# Fitting a nanobody to a Lactobacillus PTS EIIA domain

This site on a Lactobacillus PTS EIIA type-2 domain-containing protein poses a mixed chemical problem. Hydrophobic side chains from helices and strands lie among arginines, asparagines and acidic residues, so a binder has to cover the greasy surface without stranding the polar groups beside it.

Target sequence: MLEKSKAKKDLFKGKDDSITNQKSTFQEIATSIAKIMKIDSDEVLASLESREKVNNTALVQGLALPHIILKENFSPWLYVFTSDKCIADWDCLDDSKVKILICLVIPQKVNQQDDNFKKIRHVISKLAEDDIVSQISKAKTAKQVINILENRR

Starting nanobody sequence: EVQLLESGGGEVQPGGSLRLSCAASGFLIGNLIVSWYRQAPGKQREWVSEIFLRDNTNYAESVKGRFTISRDNAKNTLYLQMSSLRAEDTAVYYCAKGGLEDDPDEISHWGQGTLVTVKP

Computed backbone of the complex, before any changes:
Amino acid sequence: MLEKSKAKKDLFKGKDDSITNQKSTFQEIATSIAKIMKIDSDEVLASLESREKVNNTALVQGLALPHIILKENFSPWLYVFTSDKCIADWDCLDDSKVKILICLVIPQKVNQQDDNFKKIRHVISKLAEDDIVSQISKAKTAKQVINILENRR
Amino acid sequence: EVQLLESGGGEVQPGGSLRLSCAASGFLIGNLIVSWYRQAPGKQREWVSEIFLRDNTNYAESVKGRFTISRDNAKNTLYLQMSSLRAEDTAVYYCAKGGLEDDPDEISHWGQGTLVTVKP
């Protein structure tokens, strides 16, 4: 009956696409996450846009780390999105174009003792390492990005 | 290039307060974990506090309730508000890109530090 909630306990989900602009990328990500979580895609999109308005979530070497903070209760997780065509209107600090997104999907009221939350903290800390970002920048698919992140937890 | 520049250290009486700042460039402090560490004379560098995500914060037990980490994303600056200072808080304070959850030896970007001296 409620077996679909088990998918929300996995740390990673991913998708590969060919989208070339930030707005369409956010719309596609919002649609995908909303379908996975069975929530309104407008909530997801608004959260993405609200975080991006604070400052650019792009890092370096084509990698961005968008934040999605949702009002529902769930174990936090990561949505990995790649585009084989760079997102032309979304620049990293080093002037590279974003092509790989690691989206943080987190409840407003996070349980800091949650196992996934602890793993996410480690992933974010590893993204501060130049070597890890360099490895990710060479990935062609979301699965490759996930494999890199799982091996460095 | 990533740079971290601490300021705000100085001498203070026991029970006093100081506010440390860390100006960051080459990355946006709102995107990653950023943290404060400290190193007392003759001791190993130790984690003090971290901030990440939507202002999630963690503190070392020795400073809980006395220190407050914060950041100003528009100024790309990390802060440490220190109050009720004690002699054992005397140390060089460092900001770092990254945090305690990784091996501290793997942190590649440190500031040069700012000295806090709490007079006996």
């Amino acid at each position: 009956m409620l077996e679909k909630s088990k998918a929300k306990k996995d740390l990673f989900k991913g998708k590969d696409d060919s989208i070339t602009n930030q707005k369409s990328t956010f719309q596609e990500i919002a649609t995908s996450i909303a379908k996975i979580m069975k929530i309104d895609s407008d909530e997801v999109l608004a959260s993405l846009e609200s975080r991006e308005k604070v400052n650019n979530t792009a890092l370096v070497q084509g990698l961005a780390l968008p934040h999605i903070i949702l009002k529902e209760n769930f174990s936090p997780w990561l949505y990995v999105f790649t585009s084989d065509k760079c997102i032309a209107d979304w620049d990293c600090l080093d002037d590279s174009k974003v092509k790989i997104l690691i989206c943080l999907v987190i409840p407003q009221k996070v349980n800091q003792q949650d196992d996934n939350f602890k793993k996410i903290r480690h992933v974010i800390s590893k993204l501060a390492e130049d070597d890890i970002v360099s490895q990710i920048s060479k990935a062609k698919t979301a699965k490759q990005v996930i494999n890199i992140l799982e091996n460095r937890r | 290039e990533v740079q971290l520049l601490e300021s705000g250290g100085g001498e203070v009486q026991p029970g006093g307060s100081l506010r440390l700042s860390c100006a960051a460039s080459g990355f946006l402090i709102g995107n990653l974990i950023v943290s404060w560490y400290r190193q007392a004379p003759g001791k190993q560098r130790e984690w003090v506090s971290e901030i990440f995500l939507r202002d999630n914060t963690n503190y070392a037990e020795s400073v809980k309730g006395r220190f407050t980490i914060s950041r100003d994303n528009a100024k790309n600056t990390l802060y440490l508000q220190m109050s009720s200072l004690r002699a054992e808080d005397t140390a060089v304070y460092y900001c770092a890109k990254g945090g305690l959850e990784d091996d501290p030896d793997e942190i590649s970007h440190w500031g040069q530090g700012t000295l806090v001296t709490v007079k006996p």

All structures and effects on binding here are computed, not measured, and reflect how a structure prediction model judges the interface. Numbering runs sequentially along each chain, without an antibody scheme.

At the start, the binder's CDR1 lies against target Arg51, Asn55 and Leu93. CDR2 meets target Ile69, Ile106, Phe117, Arg121 and Ile124, while CDR3 reaches target Ala128 to Asp130. Each variant is made from the parent, the best design so far.

## K97G + D102Q

Against the parent, the K97G + D102Q variant loses heavily on predicted affinity. In the binder's CDR3, Lys97 rests on target Ala128, while Asp102 has no steady partner. The variant cannot be placed reliably on the target. Glycine may remove support for the loop, but the two substitutions are not separated.

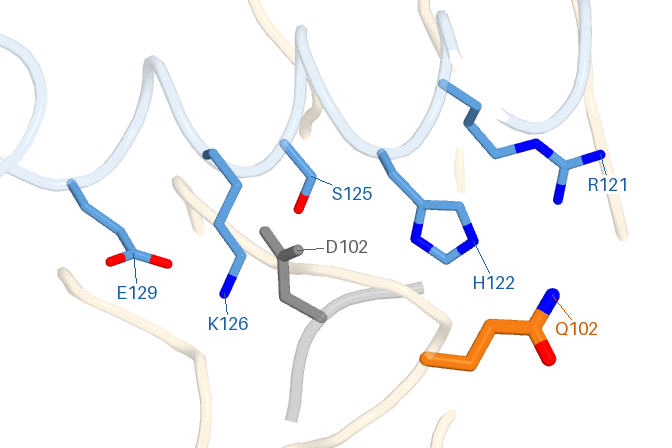
D102Q overlaid on the parent's pose, with the old side chain gray, the new one orange, and target residues including Arg121, Ser125 and Glu129 blue. These views use one predicted model apiece and draw its polar contacts as dashes; the discussion ignores those that don't recur across predictions.

## G30S + D102Q

The G30S + D102Q variant looks, as modelled, like a worse binder than the parent. In CDR1, Ser30 hydrogen-bonds to target Asn55 but lacks the backbone bond that glycine makes to Arg51. Binder Gln102 only grazes target Arg121, and binder Leu100 gains contact with His122. D102Q is common to both losses, which makes it suspect, though its contacts offer no explanation.

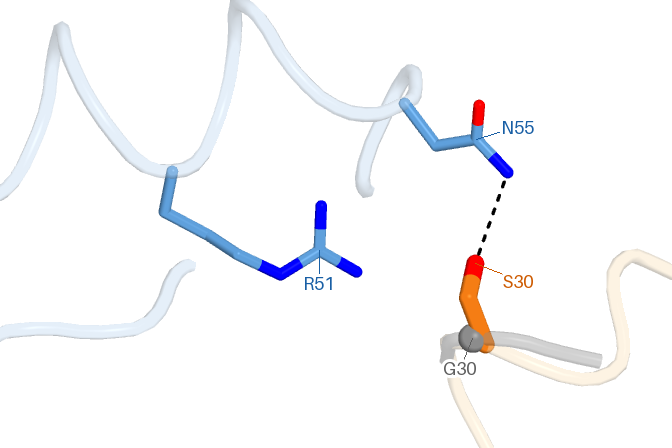
G30S beside target Arg51 and Asn55.

## L28F + G30S

In terms of binding the target, L28F + G30S is predicted to make the binder superior to the parent. Phe28 in CDR1 lies against target Asn55 and Leu93, where leucine also touches Asn56. This time Ser30 keeps the backbone bond to target Arg51 and adds hydrogen bonds to Arg51 and Asn55. In CDR3, the Gly99 backbone bonds to target Ser125 and Leu100 meets His122. Both the broad ring and the new hydroxyl may help, and both are carried forward.

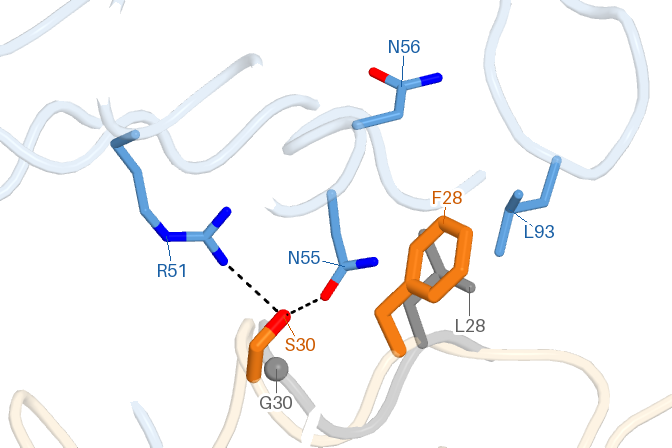
L28F and G30S with target Arg51, Asn55, Asn56 and Leu93.

## R54L + L100G

Against the parent, the R54L + L100G variant wins on computed affinity. Leu54 in CDR2 touches target Ile69, as arginine does. Gly100 gives up leucine's contacts with target His122 and Ser125, and the Gly99 backbone bond goes too. In exchange, binder Glu101 reaches target Arg121, Asp102 bonds to Ser125, and Leu53 meets Leu104. Glycine perhaps lets CDR3 resettle, though its share is not isolated. This variant becomes the parent.

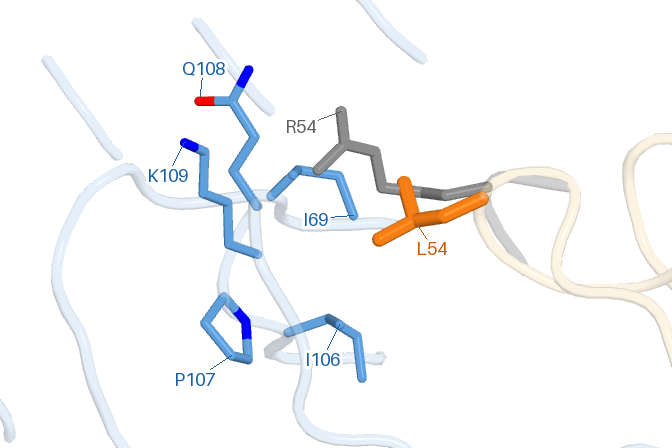
R54L near target Ile69 and the stretch from Ile106 to Lys109.

## F28L + F52Q

The F28L + F52Q variant looks like a far worse binder than the parent in the prediction. The parent's Phe28 covers target Asn55, Asn56 and Leu93, and its Phe52, in CDR2, lies on Phe117 and Arg121. Without these rings no dependable pose emerges. Since the starting design docks with Leu28, the polar glutamine at 52 is the likelier cause.

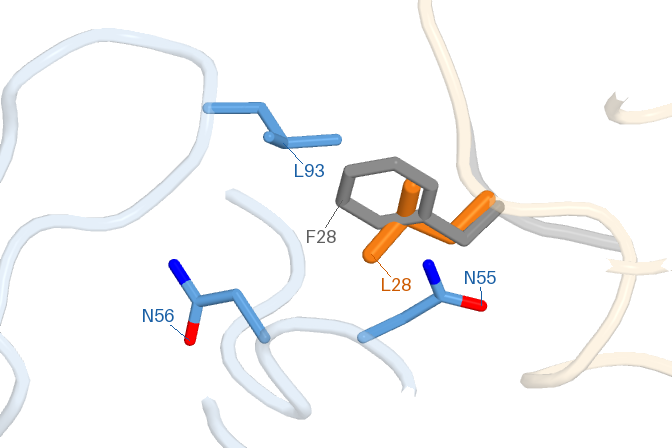
F28L overlaid on the parent's pose beside target Asn55, Asn56 and Leu93.

## G99D + G100L

G99D + G100L is expected to leave the binder far inferior to the parent. Both CDR3 glycines only brush target Arg121, with Gly99 also skimming Ser125, yet replacing them leaves no trustworthy binding mode. Earlier designs accommodate Leu100, so the added charge at 99 may be the greater problem, but such light contacts cannot settle it.

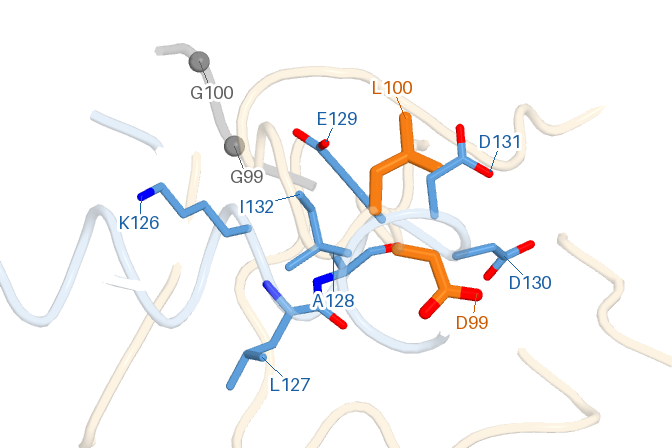
G99D and G100L overlaid on the parent's pose, with target Lys126 through Ile132.

## S30E + E101D

Against the parent, the S30E + E101D variant ties on predicted affinity. Binder Glu30 swaps serine's hydrogen bonds to target Arg51 for a salt bridge and still bonds to Asn55. Asp101 in CDR3 keeps glutamate's salt bridge to target Arg121 and adds bonds to His122 and Ser125, while binder Leu53 leaves Leu104. The new polar contacts may merely repay the cost of shedding water. The parent stays.

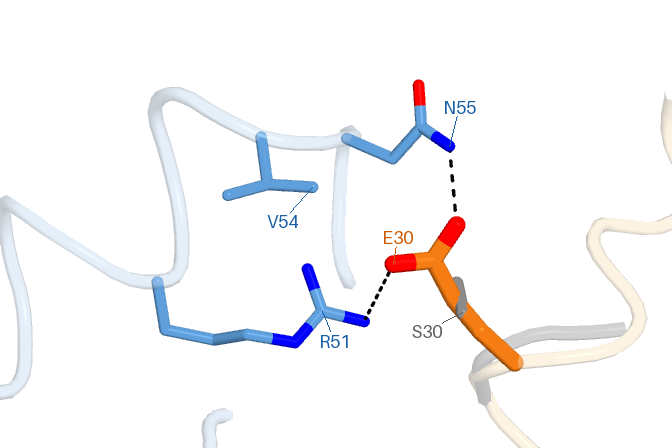
S30E with target Arg51, Val54 and Asn55.

## F28P + S108A

The modelled F28P + S108A variant looks like a much worse binder than the parent. Pro28 keeps target Leu93 and finds Leu59, but abandons Asn55 and Asn56. Ala108 in CDR3 loses serine's faint touch on target Asp130. Binder Ser30 also loses its backbone bond to Arg51, and binder Asp102 its bond to Ser125. Proline plausibly distorts CDR1 as well as removing the ring.

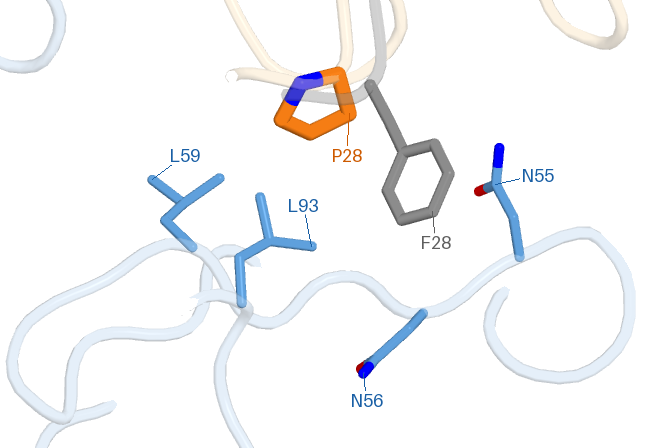
F28P with target Asn55, Asn56, Leu59 and Leu93.

## L54R + N56V

For binding the target, L54R + N56V is predicted to make the design superior to the parent. The restored Arg54 touches target Ile69, just as leucine does. Nearby in CDR2, Val56 gives up asparagine's hydrogen bond to target Gln112 but stays against Gln112 and Phe117 and extends to Val110, a largely nonpolar setting that should suit valine.

Binder Asn58 now bonds to target Gln112, Leu53 trades target Leu104 for Phe117, and framework Asn73 meets target Val54, although binder Glu101 loses its salt bridge. Both substitutions are kept, with the credit unresolved.

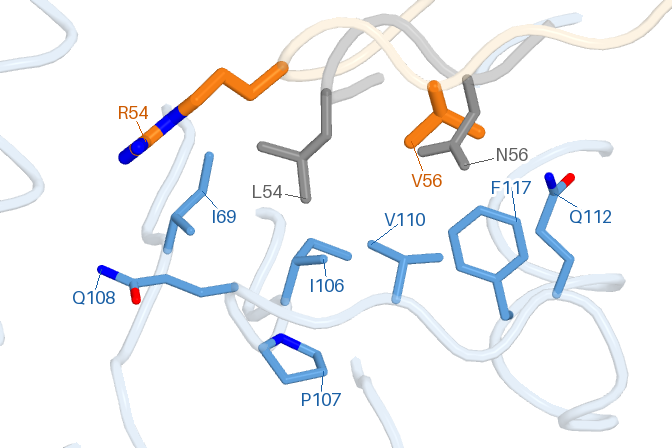
L54R and N56V with target residues including Ile69, Val110, Gln112 and Phe117.

## F28N + E101V

Against the parent, the F28N + E101V variant loses on computed affinity. Binder Asn28 stays by target Asn55 and bonds to the backbone of target Asn56, but lets go of Leu93. Binder position 101 only skims Arg121 with either side chain. A hydrogen bond seems a poor replacement for the ring's hydrophobic contact.

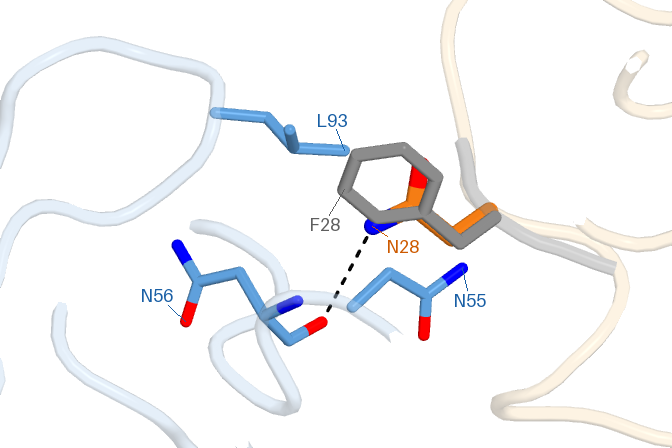
F28N beside target Asn55, Asn56 and Leu93.

## E50D + F52W

As modelled, the E50D + F52W variant looks like neither a better nor a worse binder than the parent. In CDR2, Asp50 preserves the salt bridge to target Arg121. Trp52 covers target Phe117, Arg121 and Ile124 as phenylalanine does and adds Ile120, while binder Leu53 slips off Ile124. An acid and an aromatic ring apparently serve in either size. Neither substitution is carried forward.

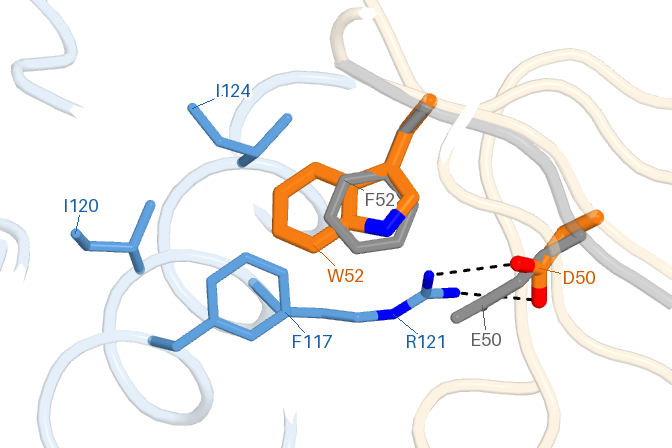
E50D and F52W with target Phe117, Ile120, Arg121 and Ile124.

## S30R + N58D

S30R + N58D is predicted to make binding far inferior to the parent's. Binder Ser30 hydrogen-bonds to target Arg51 and Asn55, and binder Asn58 to Gln112, whereas the variant finds no convincing placement. Arginine at 30 would bring bulk and positive charge up to Arg51. Repulsion would fit the tolerance of glutamate there, though Asp58 may contribute.

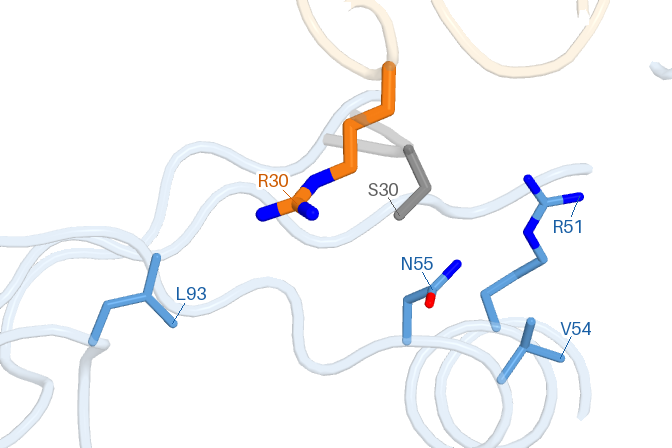
S30R overlaid on the parent's pose, with target Arg51, Val54, Asn55 and Leu93.

## F52D + R54N

Against the parent, the F52D + R54N variant loses by a wide margin on predicted affinity. The parent's Phe52 sits on target Phe117, Arg121 and Ile124, and its Arg54 on Ile69. The variant's pose is too uncertain to read. Aspartate probably cannot stand in for a ring on this nonpolar surface, even with Arg121 close by, which echoes the variant carrying Gln52. The short Asn54 may also miss Ile69.

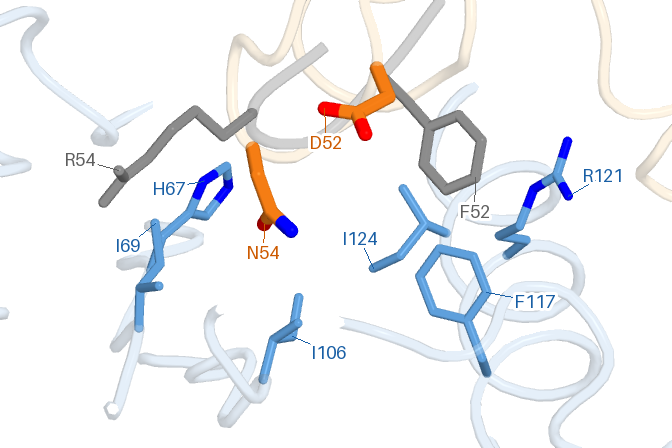
F52D and R54N overlaid on the parent's pose, with target residues including Ile69, Phe117, Arg121 and Ile124.

## E50Q + K97W

The E50Q + K97W variant looks, by computation, like a far worse binder than the parent. Neutral Gln50 forfeits the salt bridge and hardly reaches target Arg121, while Trp97 contacts target Ala128 as lysine does. Binder Leu32 replaces Leu53 on target Ile124, Val56 loses target Val110, and His109 bonds to target Asp130. The missing charge pair is the clearest suspect, but tryptophan's bulk may matter too.

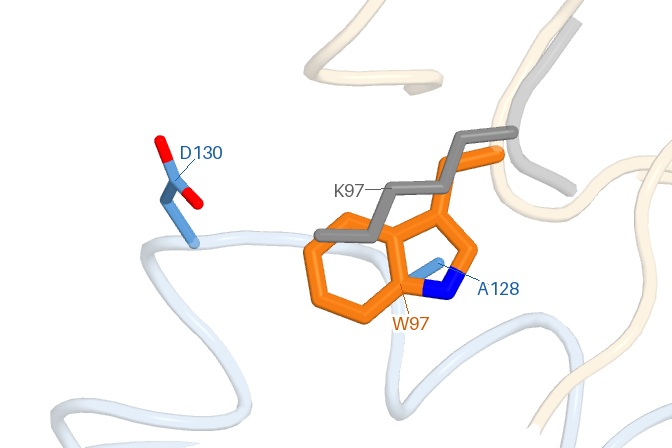
K97W with target Ala128 and Asp130.

## N58Q + G99N

In terms of binding, N58Q + G99N is expected to leave the design on par with the parent. Binder Gln58 keeps the bond to target Gln112 and adds one to Arg121. Asn99 bonds to target Ser125 in place of glycine's backbone, and binder Glu101 gains His122 and Ser125. Those gains may be offset as binder Leu53 leaves Phe117 and Val56 leaves Val110. The parent is retained.

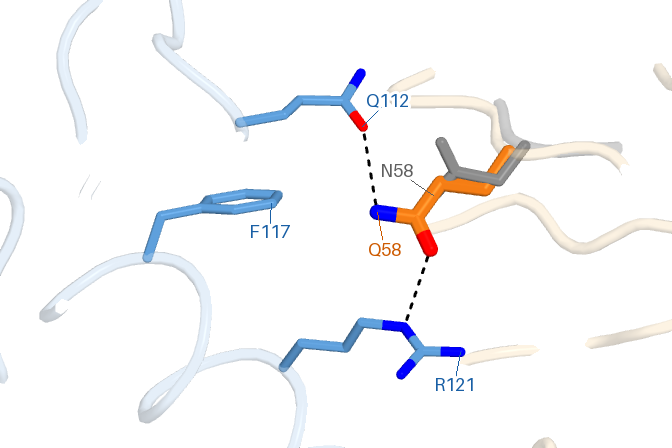
N58Q with target Gln112, Phe117 and Arg121.

## L53F + E101Q

Against the parent, the L53F + E101Q variant loses on modelled affinity. In CDR2, Phe53 keeps target Ile106 and Phe117 and gains Leu104 and Ile120, but loses Ile124. Binder Gln101, like glutamate, scarcely meets Arg121. Leucine's shape may fit better, or the charge at 101 may count at a distance; the contacts do not decide.

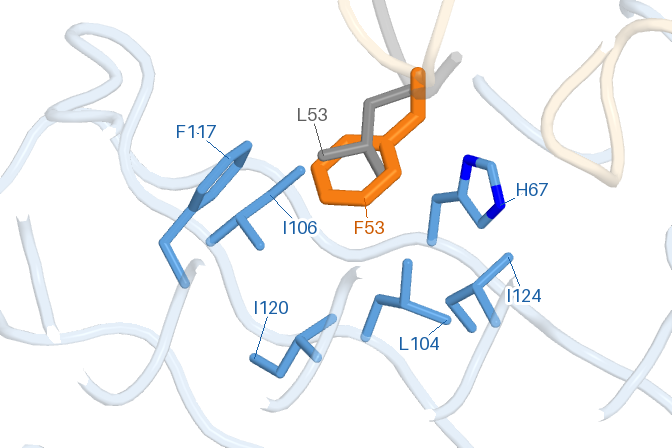
L53F among target His67, Leu104, Ile106, Phe117, Ile120 and Ile124.

## What this target wants from a binder

The best design overall is the L54R + N56V variant, predicted to bind far better than the starting nanobody and modelled with a confident interface. With Arg54 restored, its net substitutions are L28F + G30S + N56V + L100G.

Final sequence: EVQLLESGGGEVQPGGSLRLSCAASGFFISNLIVSWYRQAPGKQREWVSEIFLRDVTNYAESVKGRFTISRDNAKNTLYLQMSSLRAEDTAVYYCAKGGGEDDPDEISHWGQGTLVTVKP

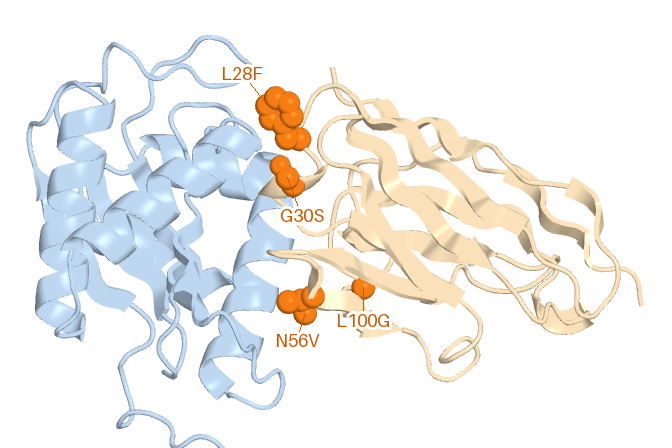
The whole final complex, with the target pale blue, the binder pale orange and the side chains that differ from the start as orange spheres.

Because every variant pairs two substitutions, preferences at single positions are inferences. The predictions favor a hydrophobic centre over target Ile106, Val110, Phe117 and Ile124, supplied by an aromatic residue at binder position 52, leucine at 53 and valine at 56. Beside it they favor an acid at 50 to pair with target Arg121. Either arginine or leucine at 54 can reach target Ile69, and an amide side chain at 58 can bond to target Gln112.

In CDR1 they favor phenylalanine at 28 against target Leu93, together with serine at 30 for target Arg51 and Asn55, where glutamate is also tolerated. Binder Asn31, Leu32 and Ile33 belong to the interface but are untested. In CDR3 they favor keeping Lys97 against target Ala128, with glycine at 100 and glycine or asparagine at 99 bonding to target Ser125.

The predictions argue against polar replacements for the ring at binder position 52, proline or asparagine at 28, positive charge facing target Arg51, and neutralizing the acid at 50. Variants carrying Phe53, Asp58, Asp99 or Gln102 in the binder also fare poorly. Extra hydrogen bonds bring no predicted gain in the variants that tie while shedding hydrophobic contact, so the nonpolar centre is the part to preserve.